Target: Fido domain-containing protein, from a marine sediment metagenome.

Target sequence: MTNKELVAESNKIEGILRSPTDEEISAFKNFLKLDEITIADLQTFVNVYQPGAKLRNKPGMNVSVGNHSPPLGGPRIEERLQILLDDCNCMADDYLPDIAYTTHMAYERLHPFMDGNGRSGRMLWHWMMGHAHIGRRLGFLHVFYYQTLSC

Starting binder, a minibinder: GLEEVIEEFKELKRYFERNPDISEEEVEKRREPVLKKLHKVLPPESFIDVYMKFEKRYLRMPESATYAEQVQLLIDVLEEMLQ

Predicted starting complex, target first:
Amino acid sequence: MTNKELVAESNKIEGILRSPTDEEISAFKNFLKLDEITIADLQTFVNVYQPGAKLRNKPGMNVSVGNHSPPLGGPRIEERLQILLDDCNCMADDYLPDIAYTTHMAYERLHPFMDGNGRSGRMLWHWMMGHAHIGRRLGFLHVFYYQTLSC
Amino acid sequence: GLEEVIEEFKELKRYFERNPDISEEEVEKRREPVLKKLHKVLPPESFIDVYMKFEKRYLRMPESATYAEQVQLLIDVLEEMLQ
């Protein structure tokens, strides 16, 4: 699948049916090139896909995901996100697929931004799989994967 | 249970074999009910195991792998759980 097709599918999951912008495609490509991921890299990505959506690092920055409430906003959001990224950044490339699903699930349960968590979580998953030199394509079970996250 | 759901995936595989030019919309319409049943018969930890086993093997398949071939891969993963 092309970068444009992957971005379009990720947007479609959020109910965004318009074509991807050049900025969205560029942000996706630039993220894939990162050797390591920082919180700032995630914020930069989120700024393109959902302008104004901030890291939930202050009290009162609370969100809901369906019937679930992620952890309350505050400094622990940033702390937990950093631990998650440290695990990804320290993992040898060949072992990234072994943690990719659980890392993505932990990211979505943390829900670290006010918005754009679906697209940025899928971006993190694509980064992990790409560093393992695995082809970038969506298989038969990609819908099943999203269903497990909504549980 | 799981054996009944596996038989539904076998039927779905045969449908994809007979319909190689199926649209993505029709694939979604056909797979959604069977995947929903799989959700009901598997505990959440088993979803993770099924997904990870499938994904690791799928990504080693040619990029031209058909939906019928991918459904067969899923059947193989699920049948291993019965052993």

Every structure and binding effect described here was inferred by computation; none was measured.

## Candidate 1: Phe16→Met + His39→Tyr + Leu74→Asn

The Phe16→Met + His39→Tyr + Leu74→Asn variant was predicted to bind the target less tightly than the reference, here the starting binder. In the reference, binder Phe16 (helix 1) sat against target Phe140, His39 (helix 2) against target Phe144, and Leu74 (helix 4) against target Phe140 and Leu141. The variant had no reliable modelled placement, so its new contacts could not be read. Asparagine's polarity probably suited that greasy spot at position 74 poorly, though the three mutations were not separated. The starting binder remained the reference.

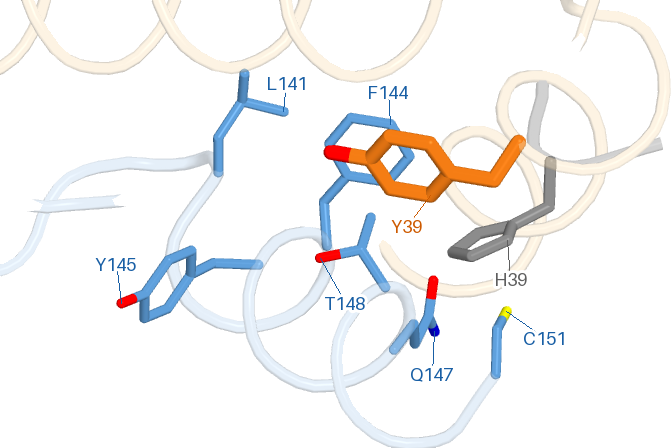
His39→Tyr, with the variant laid onto the earlier design's pose, the old side chain in gray, the new one in orange and target residues including Phe144, Gln147 and Thr148 in blue. Each close-up shows one of several predicted models, with close polar atoms joined by dashes; the description keeps to bonds found in a majority of the models.

## Candidate 2: Glu28→Met + Ile48→Tyr + Tyr58→Thr

Predicted binding verdict, Glu28→Met + Ile48→Tyr + Tyr58→Thr in the binder: worsened. Binder Glu28 (helix 2) had only grazed target Val143. On helix 3, Ile48 had lain against target Tyr101, while Tyr58 had touched target Arg137 and Gly139 and hydrogen-bonded to Arg137 through its own backbone. None of these contacts could be followed into the variant, whose position on the target was unresolved. One plausible cost was at position 58, where small threonine offers much less surface than tyrosine. The reference was unchanged.

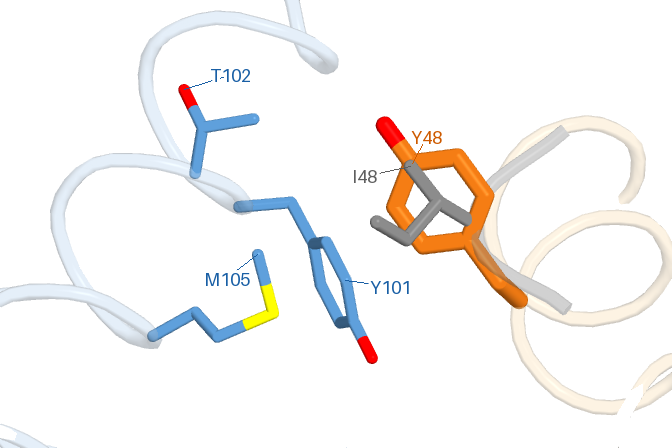
Ile48→Tyr, shown with target residues Tyr101, Thr102 and Met105.

## Candidate 3: Glu32→Phe + Val50→Tyr + Val71→Trp

Benchmarked against the reference, the Glu32→Phe + Val50→Tyr + Val71→Trp variant was predicted to rank lower for binding. Binder Glu32 (helix 2) had made only marginal contact with target Gln147, and Val50 (helix 3) had no steady partner on the target. Val71 (helix 4) had rested on target Phe140. All three replacements were large and aromatic, but the model did not place the variant dependably, and the earlier contacts did not show which of them did the harm. The starting binder was kept.

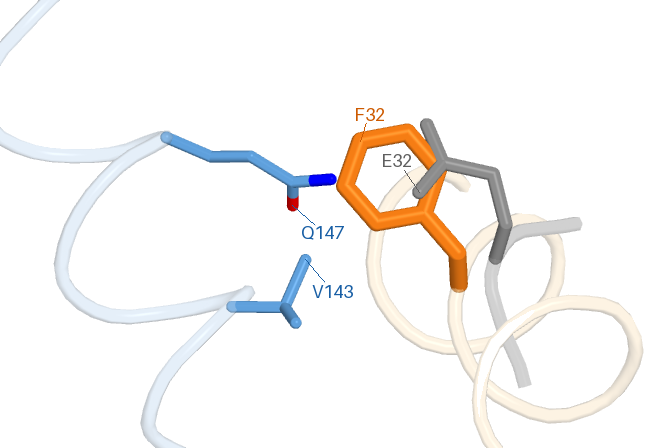
Glu32→Phe, with the variant laid onto the earlier design's pose beside target Val143 and Gln147.

## Candidate 4: Arg31→Lys + Pro62→Lys

As far as binding the target goes, Arg31→Lys + Pro62→Lys was predicted to be detrimental. The side chain of binder Arg31 (helix 2) had hydrogen-bonded to the backbone of target Phe140 while lying against Phe140 and Val143. Pro62, in a loop, had used its own backbone to hydrogen-bond to target Arg137. No dependable pose emerged for the variant. Lysine at position 62 would have brought a positive charge near that arginine, a possible source of repulsion, but the pair was tested only together. Neither mutation was carried forward.

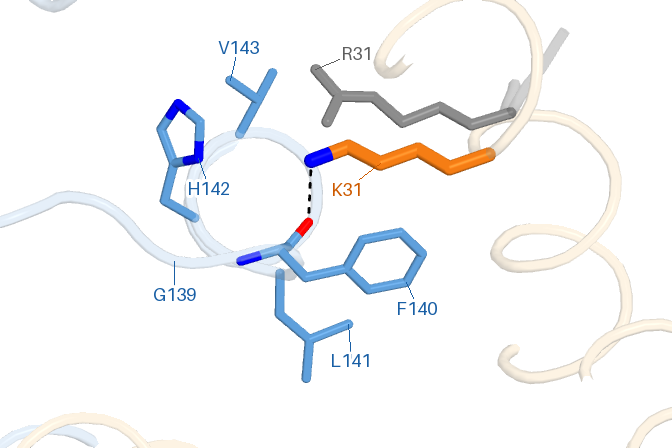
Arg31→Lys, shown with target residues Gly139, Phe140, Leu141, His142 and Val143.

## Candidate 5: Val27→Ala + Arg31→Phe + Met52→Leu

The Val27→Ala + Arg31→Phe + Met52→Leu variant was predicted to bind the target far more tightly than the reference. The whole binder shifted in the model. On helix 2, Ala27 gained contact with target Phe140, and Phe31 kept the arginine's contacts with target Phe140 and Val143 while giving up its hydrogen bond. Leu52 (helix 3) stayed on target Tyr101, as Met52 had. Binder Glu28 now met target Gly139, Phe140 and Val143, whereas Phe9 and Leu12 left Phe140 and Tyr58 lost its backbone hydrogen bond to Arg137. An aromatic, uncharged side chain at position 31 plausibly suited its nonpolar neighbors, but the shift and the joint test left the credit shared. All three mutations entered the new reference.

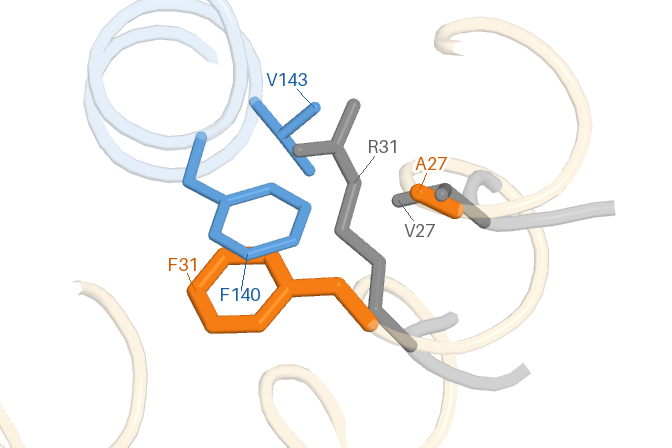
Arg31→Phe and Val27→Ala, with the old binder laid onto the new pose, near target Phe140 and Val143.

## Candidate 6: Glu28→Trp + His39→Asn + Leu59→Trp

Predicted binding verdict, Glu28→Trp + His39→Asn + Leu59→Trp in the binder: much worsened. Trp28 (helix 2) kept the glutamate's contacts with target Gly139, Phe140 and Val143 and added Met1 and His142. Trp59 (helix 3) kept Pro97, added target Met129 and Ala132, and formed a backbone hydrogen bond to Arg136. At position 39 (helix 2), however, asparagine lost the histidine's hydrogen bond to target Gln147 and only skimmed Gln147, Ser150 and Cys151. That loss may have mattered, since the extra tryptophan contacts did not bring a better prediction. The reference from candidate 5 stood.

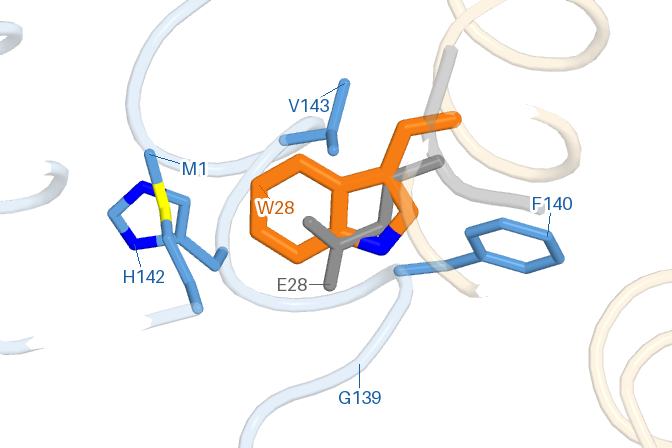
Glu28→Trp, shown with target residues Met1, Gly139, Phe140, His142 and Val143.

## Candidate 7: Lys36→Arg + Glu55→Lys

Benchmarked against the reference, the Lys36→Arg + Glu55→Lys variant was predicted to rank far lower for binding. Position 36 (helix 2) hardly changed, with either side chain just reaching target Gln147. On helix 3, Lys55 kept the glutamate's contact with target Leu141 and added a side-chain hydrogen bond to the backbone of Pro97. Elsewhere, binder His39 lost its hydrogen bond to target Gln147, Tyr51 left Leu141, and Glu28 left Gly139 but hydrogen-bonded to His142. These mixed changes did not fully explain so large a drop. Both mutations were dropped.

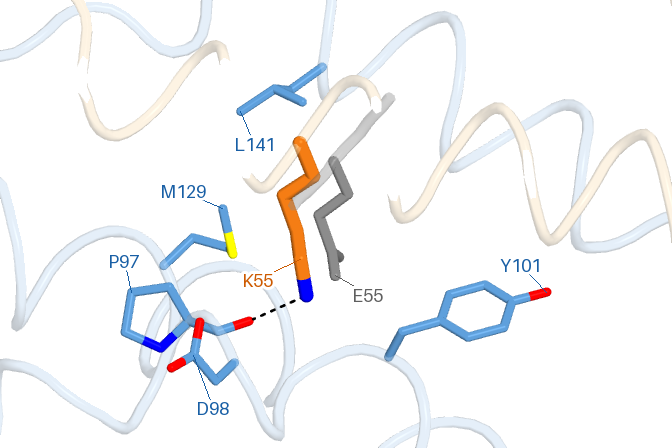
Glu55→Lys, shown with target residues Pro97, Asp98, Tyr101, Met129 and Leu141.

## Candidate 8: Phe47→Tyr + Leu59→Lys + Leu74→Ala

As far as binding the target goes, Phe47→Tyr + Leu59→Lys + Leu74→Ala was predicted to be strongly detrimental. In the reference, binder Phe47 (helix 3) touched target Phe144, Gln147 and Thr148, Leu59 (helix 3) touched Pro97, and Leu74 (helix 4) touched Phe144. The variant's pose was too uncertain to show what replaced them. Charged lysine was probably a poor substitute for leucine against nonpolar Pro97, though the other two mutations could equally have contributed. The reference was retained.

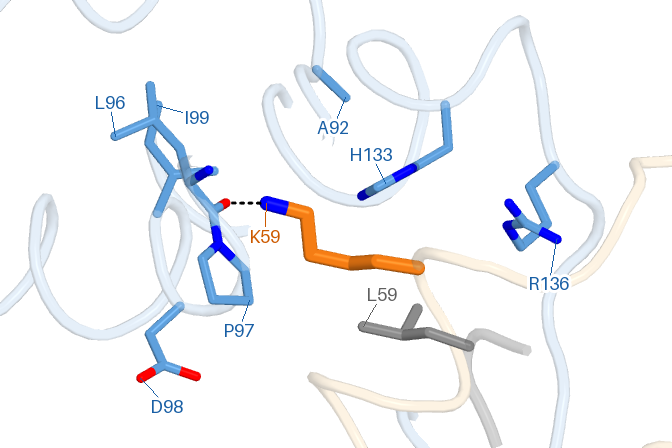
Leu59→Lys, shown with target residues including Pro97, Asp98, His133 and Arg136.

## Candidate 9: Leu35→Arg + Tyr67→Phe

The Leu35→Arg + Tyr67→Phe variant was predicted to bind the target far less tightly than the reference. Both new side chains kept their predecessors' neighbors: position 35 (helix 2) stayed on target Val143, Phe144 and Gln147, and position 67 (helix 4) on Phe140. Burying arginine's charge beside valine and phenylalanine was a likely penalty. The model also showed binder Glu24 near target Glu9, two like charges, and lost contacts from Ala27 to Phe140, Glu28 to Gly139 and His39 to Cys151, while Leu59 gained Trp125. Neither mutation was kept.

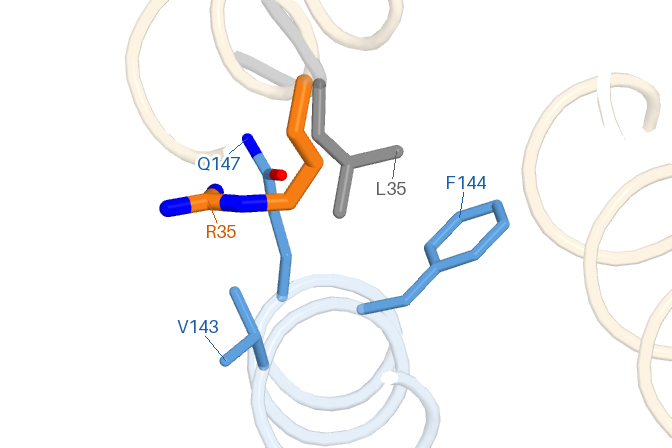
Leu35→Arg, with the old binder laid onto the new pose, near target Val143, Phe144 and Gln147.

## Candidate 10: Glu28→Leu + Lys40→Ala + Leu59→Val

Predicted binding verdict, Glu28→Leu + Lys40→Ala + Leu59→Val in the binder: improved. Leu28 (helix 2) kept target Gly139 and Phe140, reached Met1 and gave up Val143. Val59 (helix 3) held on to Pro97 and added target Ile134. Position 40 (helix 2) had no steady target contact before or after, and binder His39 lost its hydrogen bond to Gln147. Replacing charged glutamate with nonpolar leucine probably suited Met1 and Phe140, but the mutations were not tested apart. All three joined the reference.

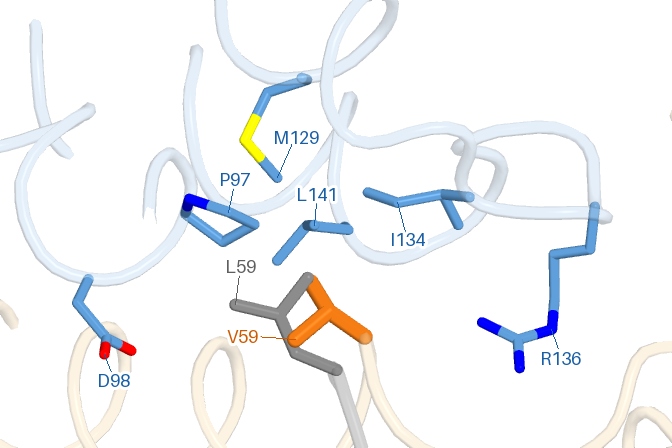
Leu59→Val, shown with target residues including Pro97, Met129, Ile134 and Leu141.

## Candidate 11: Glu24→Arg + Ala27→Glu + Val59→Tyr

Benchmarked against the reference, the Glu24→Arg + Ala27→Glu + Val59→Tyr variant was predicted to rank lower for binding. On helix 2, binder Glu24 had formed a salt bridge with target Arg137 and a side-chain hydrogen bond to the backbone of Met1. Arg24 retained only light contact there, and its positive charge probably clashed with that of Arg137. Glu27 stayed on target Phe140, and Tyr59 (helix 3) on Pro97 and Ile134. Binder Tyr58 and Tyr67 lost contacts with Leu138 and Phe140, respectively. The reference did not change.

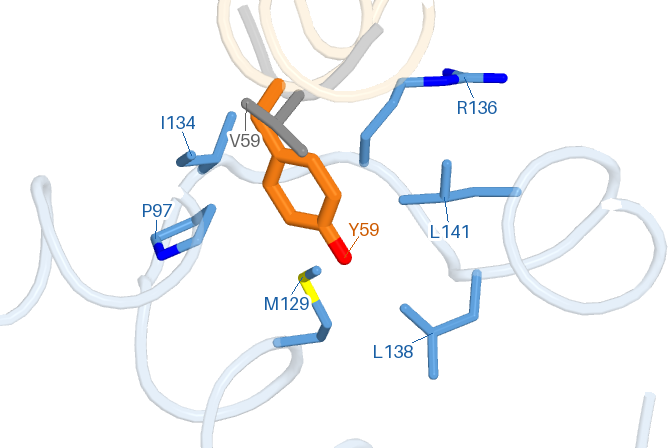
Val59→Tyr, shown with target residues including Pro97, Ile134, Arg136 and Leu138.

## Candidate 12: Glu63→Gly + Tyr67→Ile

As far as binding the target goes, Glu63→Gly + Tyr67→Ile was predicted to be neutral. Glu63, in a binder loop, had rested against target Gly135; glycine, with no side chain to speak of, made only faint contact with Gly135 and Arg136. On helix 4, Ile67 stayed on target Phe140 as Tyr67 had. A nonpolar side chain was apparently an adequate partner for that phenylalanine, although offsetting effects could not be excluded. With no predicted gain, neither mutation was carried forward.

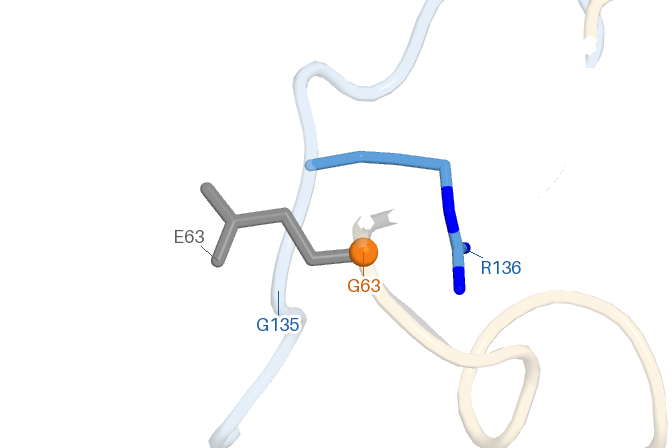
Glu63→Gly, shown with target residues Gly135 and Arg136.

## Candidate 13: Phe47→Leu + Ile48→His + Tyr51→Leu

The Phe47→Leu + Ile48→His + Tyr51→Leu variant was predicted to bind the target far less tightly than the reference. All three positions lie on helix 3. Leu47 lost the phenylalanine's contacts with target Gln147 and Thr148 and barely kept Phe144. His48 hydrogen-bonded to target Tyr101 but lost Cys151, and Leu51 lost Leu141 while keeping Tyr101, Phe144, Tyr145 and Thr148. The reduced aromatic surface at positions 47 and 51 was a reasonable suspect. New contacts from binder Glu32 and His39 did not rescue the prediction. The reference held.

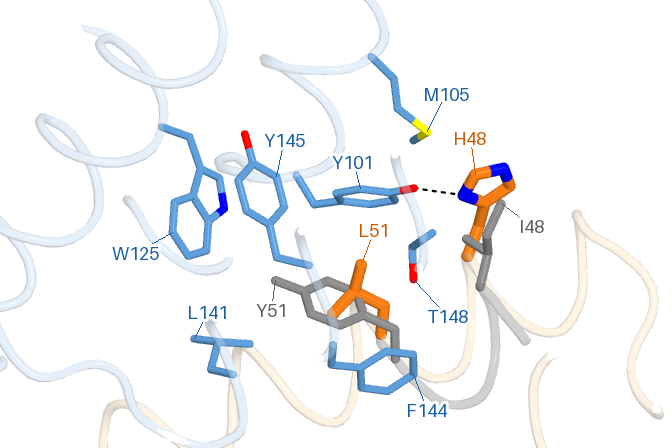
Tyr51→Leu and Ile48→His, shown with target residues including Tyr101, Leu141, Phe144 and Thr148.

## Candidate 14: Leu28→Met + Val59→Trp + Glu63→Tyr

Predicted binding verdict, Leu28→Met + Val59→Trp + Glu63→Tyr in the binder: worsened. Met28 (helix 2) swapped target Met1 for Val143 while keeping Gly139 and Phe140. Trp59 (helix 3) stayed on Pro97, lost Ile134, and gained contact with Asp94 and a hydrogen bond to Asp98. In the loop, the side chain of Tyr63 hydrogen-bonded to the backbone of target Gly135. Contacts were both gained and lost, and they did not account for the result. None of the mutations was retained.

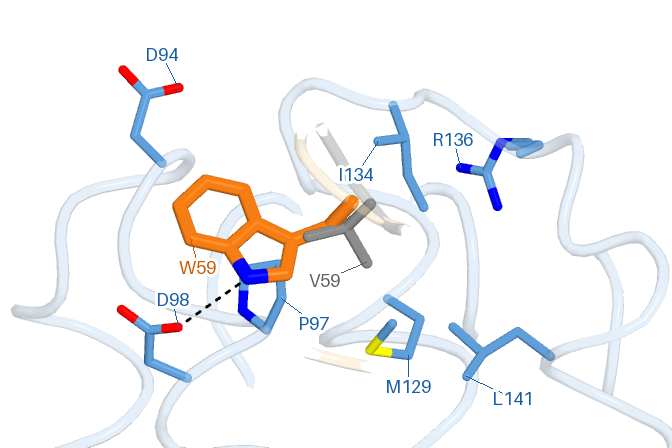
Val59→Trp, shown with target residues including Asp94, Pro97, Asp98 and Ile134.

## Candidate 15: Leu35→Val + His39→Lys

Benchmarked against the reference, the Leu35→Val + His39→Lys variant was predicted to rank higher for binding. Both positions lie on helix 2. Val35 kept target Phe144 and Gln147 but let go of Val143, which binder Leu28 now touched. Lys39 stayed on Cys151 and hydrogen-bonded to Ser150 and to both the side chain and backbone of Gln147. Binder Glu32 also hydrogen-bonded to Gln147, and Lys36 moved against it. Long, polar lysine probably suited this polar edge, but the two mutations were not isolated. Both entered the reference.

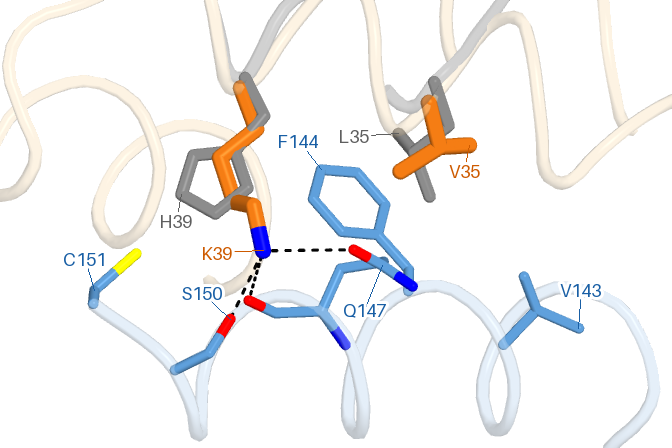
Leu35→Val and His39→Lys, shown with target residues Val143, Phe144, Gln147, Ser150 and Cys151.

## Candidate 16: Phe16→Tyr + Phe54→Leu + Met61→Ile

As far as binding the target goes, Phe16→Tyr + Phe54→Leu + Met61→Ile was predicted to be strongly detrimental. Tyr16 (helix 1) remained on target Phe140. Leu54 (helix 3) kept Leu141 and Phe144 but lost Phe140, plausibly because it is smaller and not aromatic. In the loop, the backbone hydrogen bond from position 61 moved from target Arg136 to Arg137. Binder Leu28, Glu32 and Lys39 also lost contacts with Val143, Gln147 and Cys151, respectively. The reference stayed in place.

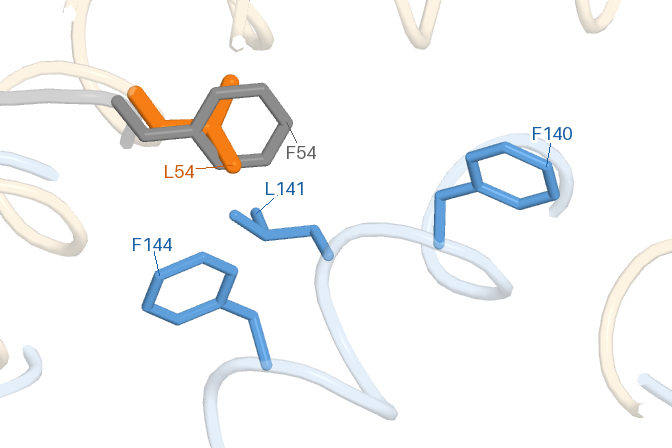
Phe54→Leu, shown with target residues Phe140, Leu141 and Phe144.

## Candidate 17: Phe31→Arg + Tyr51→Val + Tyr58→Glu

The Phe31→Arg + Tyr51→Val + Tyr58→Glu variant was predicted to bind the target far less tightly than the reference. Binder Phe31 (helix 2) had covered target Phe140 and Val143. On helix 3, Tyr51 had touched Tyr101, Leu141, Phe144, Tyr145 and Thr148, while Tyr58 had rested on Arg136 and Leu141 and its side chain had hydrogen-bonded to the backbone of Arg137 and Leu138. The variant could not be positioned with any assurance. Losing three aromatic side chains together was a likely cause, with no way to divide the blame. No mutation was kept.

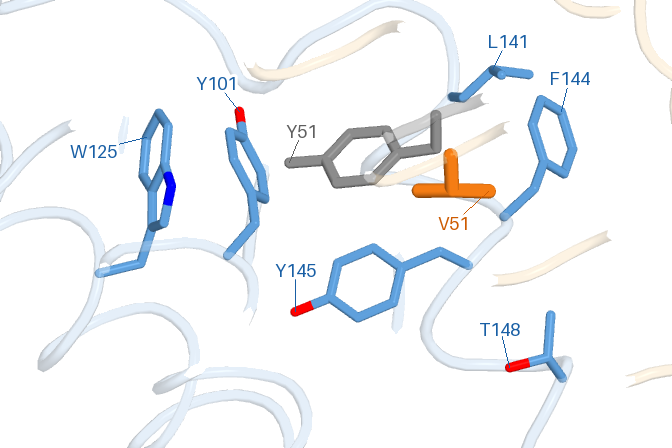
Tyr51→Val, shown with target residues including Tyr101, Leu141, Phe144 and Tyr145.

## Candidate 18: Leu28→Lys + Phe54→His

Predicted binding verdict, Leu28→Lys + Phe54→His in the binder: much worsened. Lys28 (helix 2) formed a salt bridge with target Glu9 and kept Phe140 and Val143, but lost Met1 and Gly139. His54 (helix 3) kept Leu141 and Phe144 and lost Phe140. The new salt bridge evidently did not offset the other changes; more polar side chains facing nonpolar residues may have been the cost. Binder Glu24 and Glu32 also lost hydrogen bonds to Met1 and Gln147. The reference was unaltered.

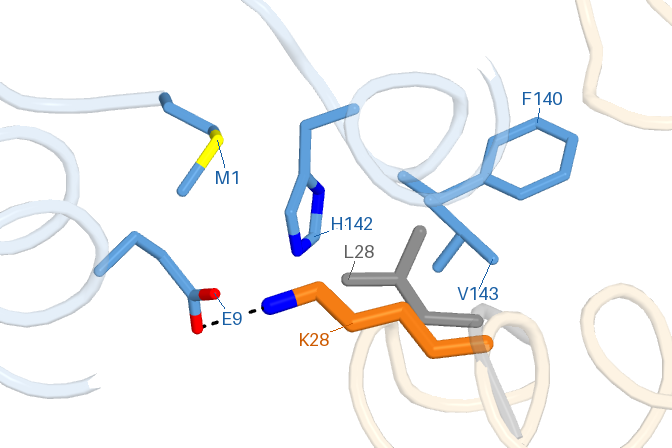
Leu28→Lys, with the old binder laid onto the new pose, near target Met1, Glu9, Phe140, His142 and Val143.

## Candidate 19: Phe16→Ser + Leu28→Val + Phe31→Tyr

Benchmarked against the reference, the Phe16→Ser + Leu28→Val + Phe31→Tyr variant was predicted to rank far lower for binding. Ser16 (helix 1) lost the phenylalanine's hold on target Phe140. On helix 2, Val28 kept Gly139 and Val143 but lost Met1 and Phe140, and Tyr31 kept Phe140 but lost Val143. Smaller side chains at positions 16 and 28 probably left Phe140 less well covered, though the mutations came as a set. All three were set aside.

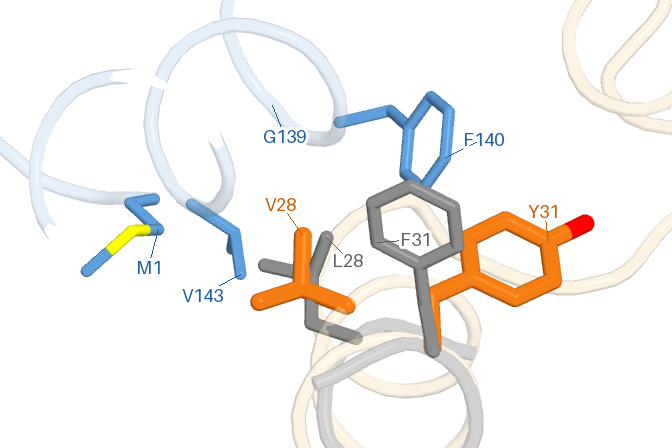
Leu28→Val and Phe31→Tyr, shown with target residues Met1, Gly139, Phe140 and Val143.

## The best design

Candidate 15 remained the best design. It carried Val27→Ala, Glu28→Leu, Arg31→Phe, Leu35→Val, His39→Lys, Lys40→Ala, Met52→Leu and Leu59→Val, and was predicted to bind far better than the starting binder.

Final binder: GLEEVIEEFKELKRYFERNPDISEEEALKRFEPVVKKLKAVLPPESFIDVYLKFEKRYVRMPESATYAEQVQLLIDVLEEMLQ

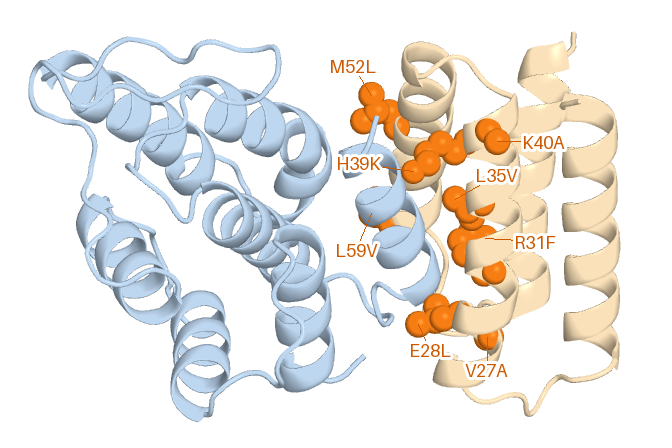
The whole final complex, with the target in pale blue, the binder in pale orange and the side chains that differ from the start as orange spheres.

## What this target wants from a binder

The predictions favored a nonpolar helix 2 face against target Phe140 and Val143. Phenylalanine at position 31 and leucine at position 28 were in the best design; sets that put arginine or tyrosine at 31, or tryptophan, methionine, lysine or valine at 28, fared worse. Position 35 favored a nonpolar side chain, and valine was kept where a set with arginine had failed.

Helix 3 seemed to need its aromatic side chains. Phe47, Tyr51, Phe54 and Tyr58 reached target residues from Tyr101 to Thr148, and every set that replaced one of them was predicted to be worse. Phe16 on helix 1 followed the same pattern. At position 59, compact valine beside target Pro97 and Ile134 was favored over the sets with lysine, tyrosine or tryptophan.

Polar groups appeared useful at the edges: Lys39 near target Gln147 and Ser150, and Glu24 opposite Arg137. Positions 63 and 67 looked more tolerant, at least for glycine and isoleucine together. The things to avoid were charge against the phenylalanine-rich surface, positive charge facing Arg137, and trading aromatic coverage for an isolated new polar contact. Because the mutations were tested in groups, these remain predicted preferences for each position, not proven individual effects.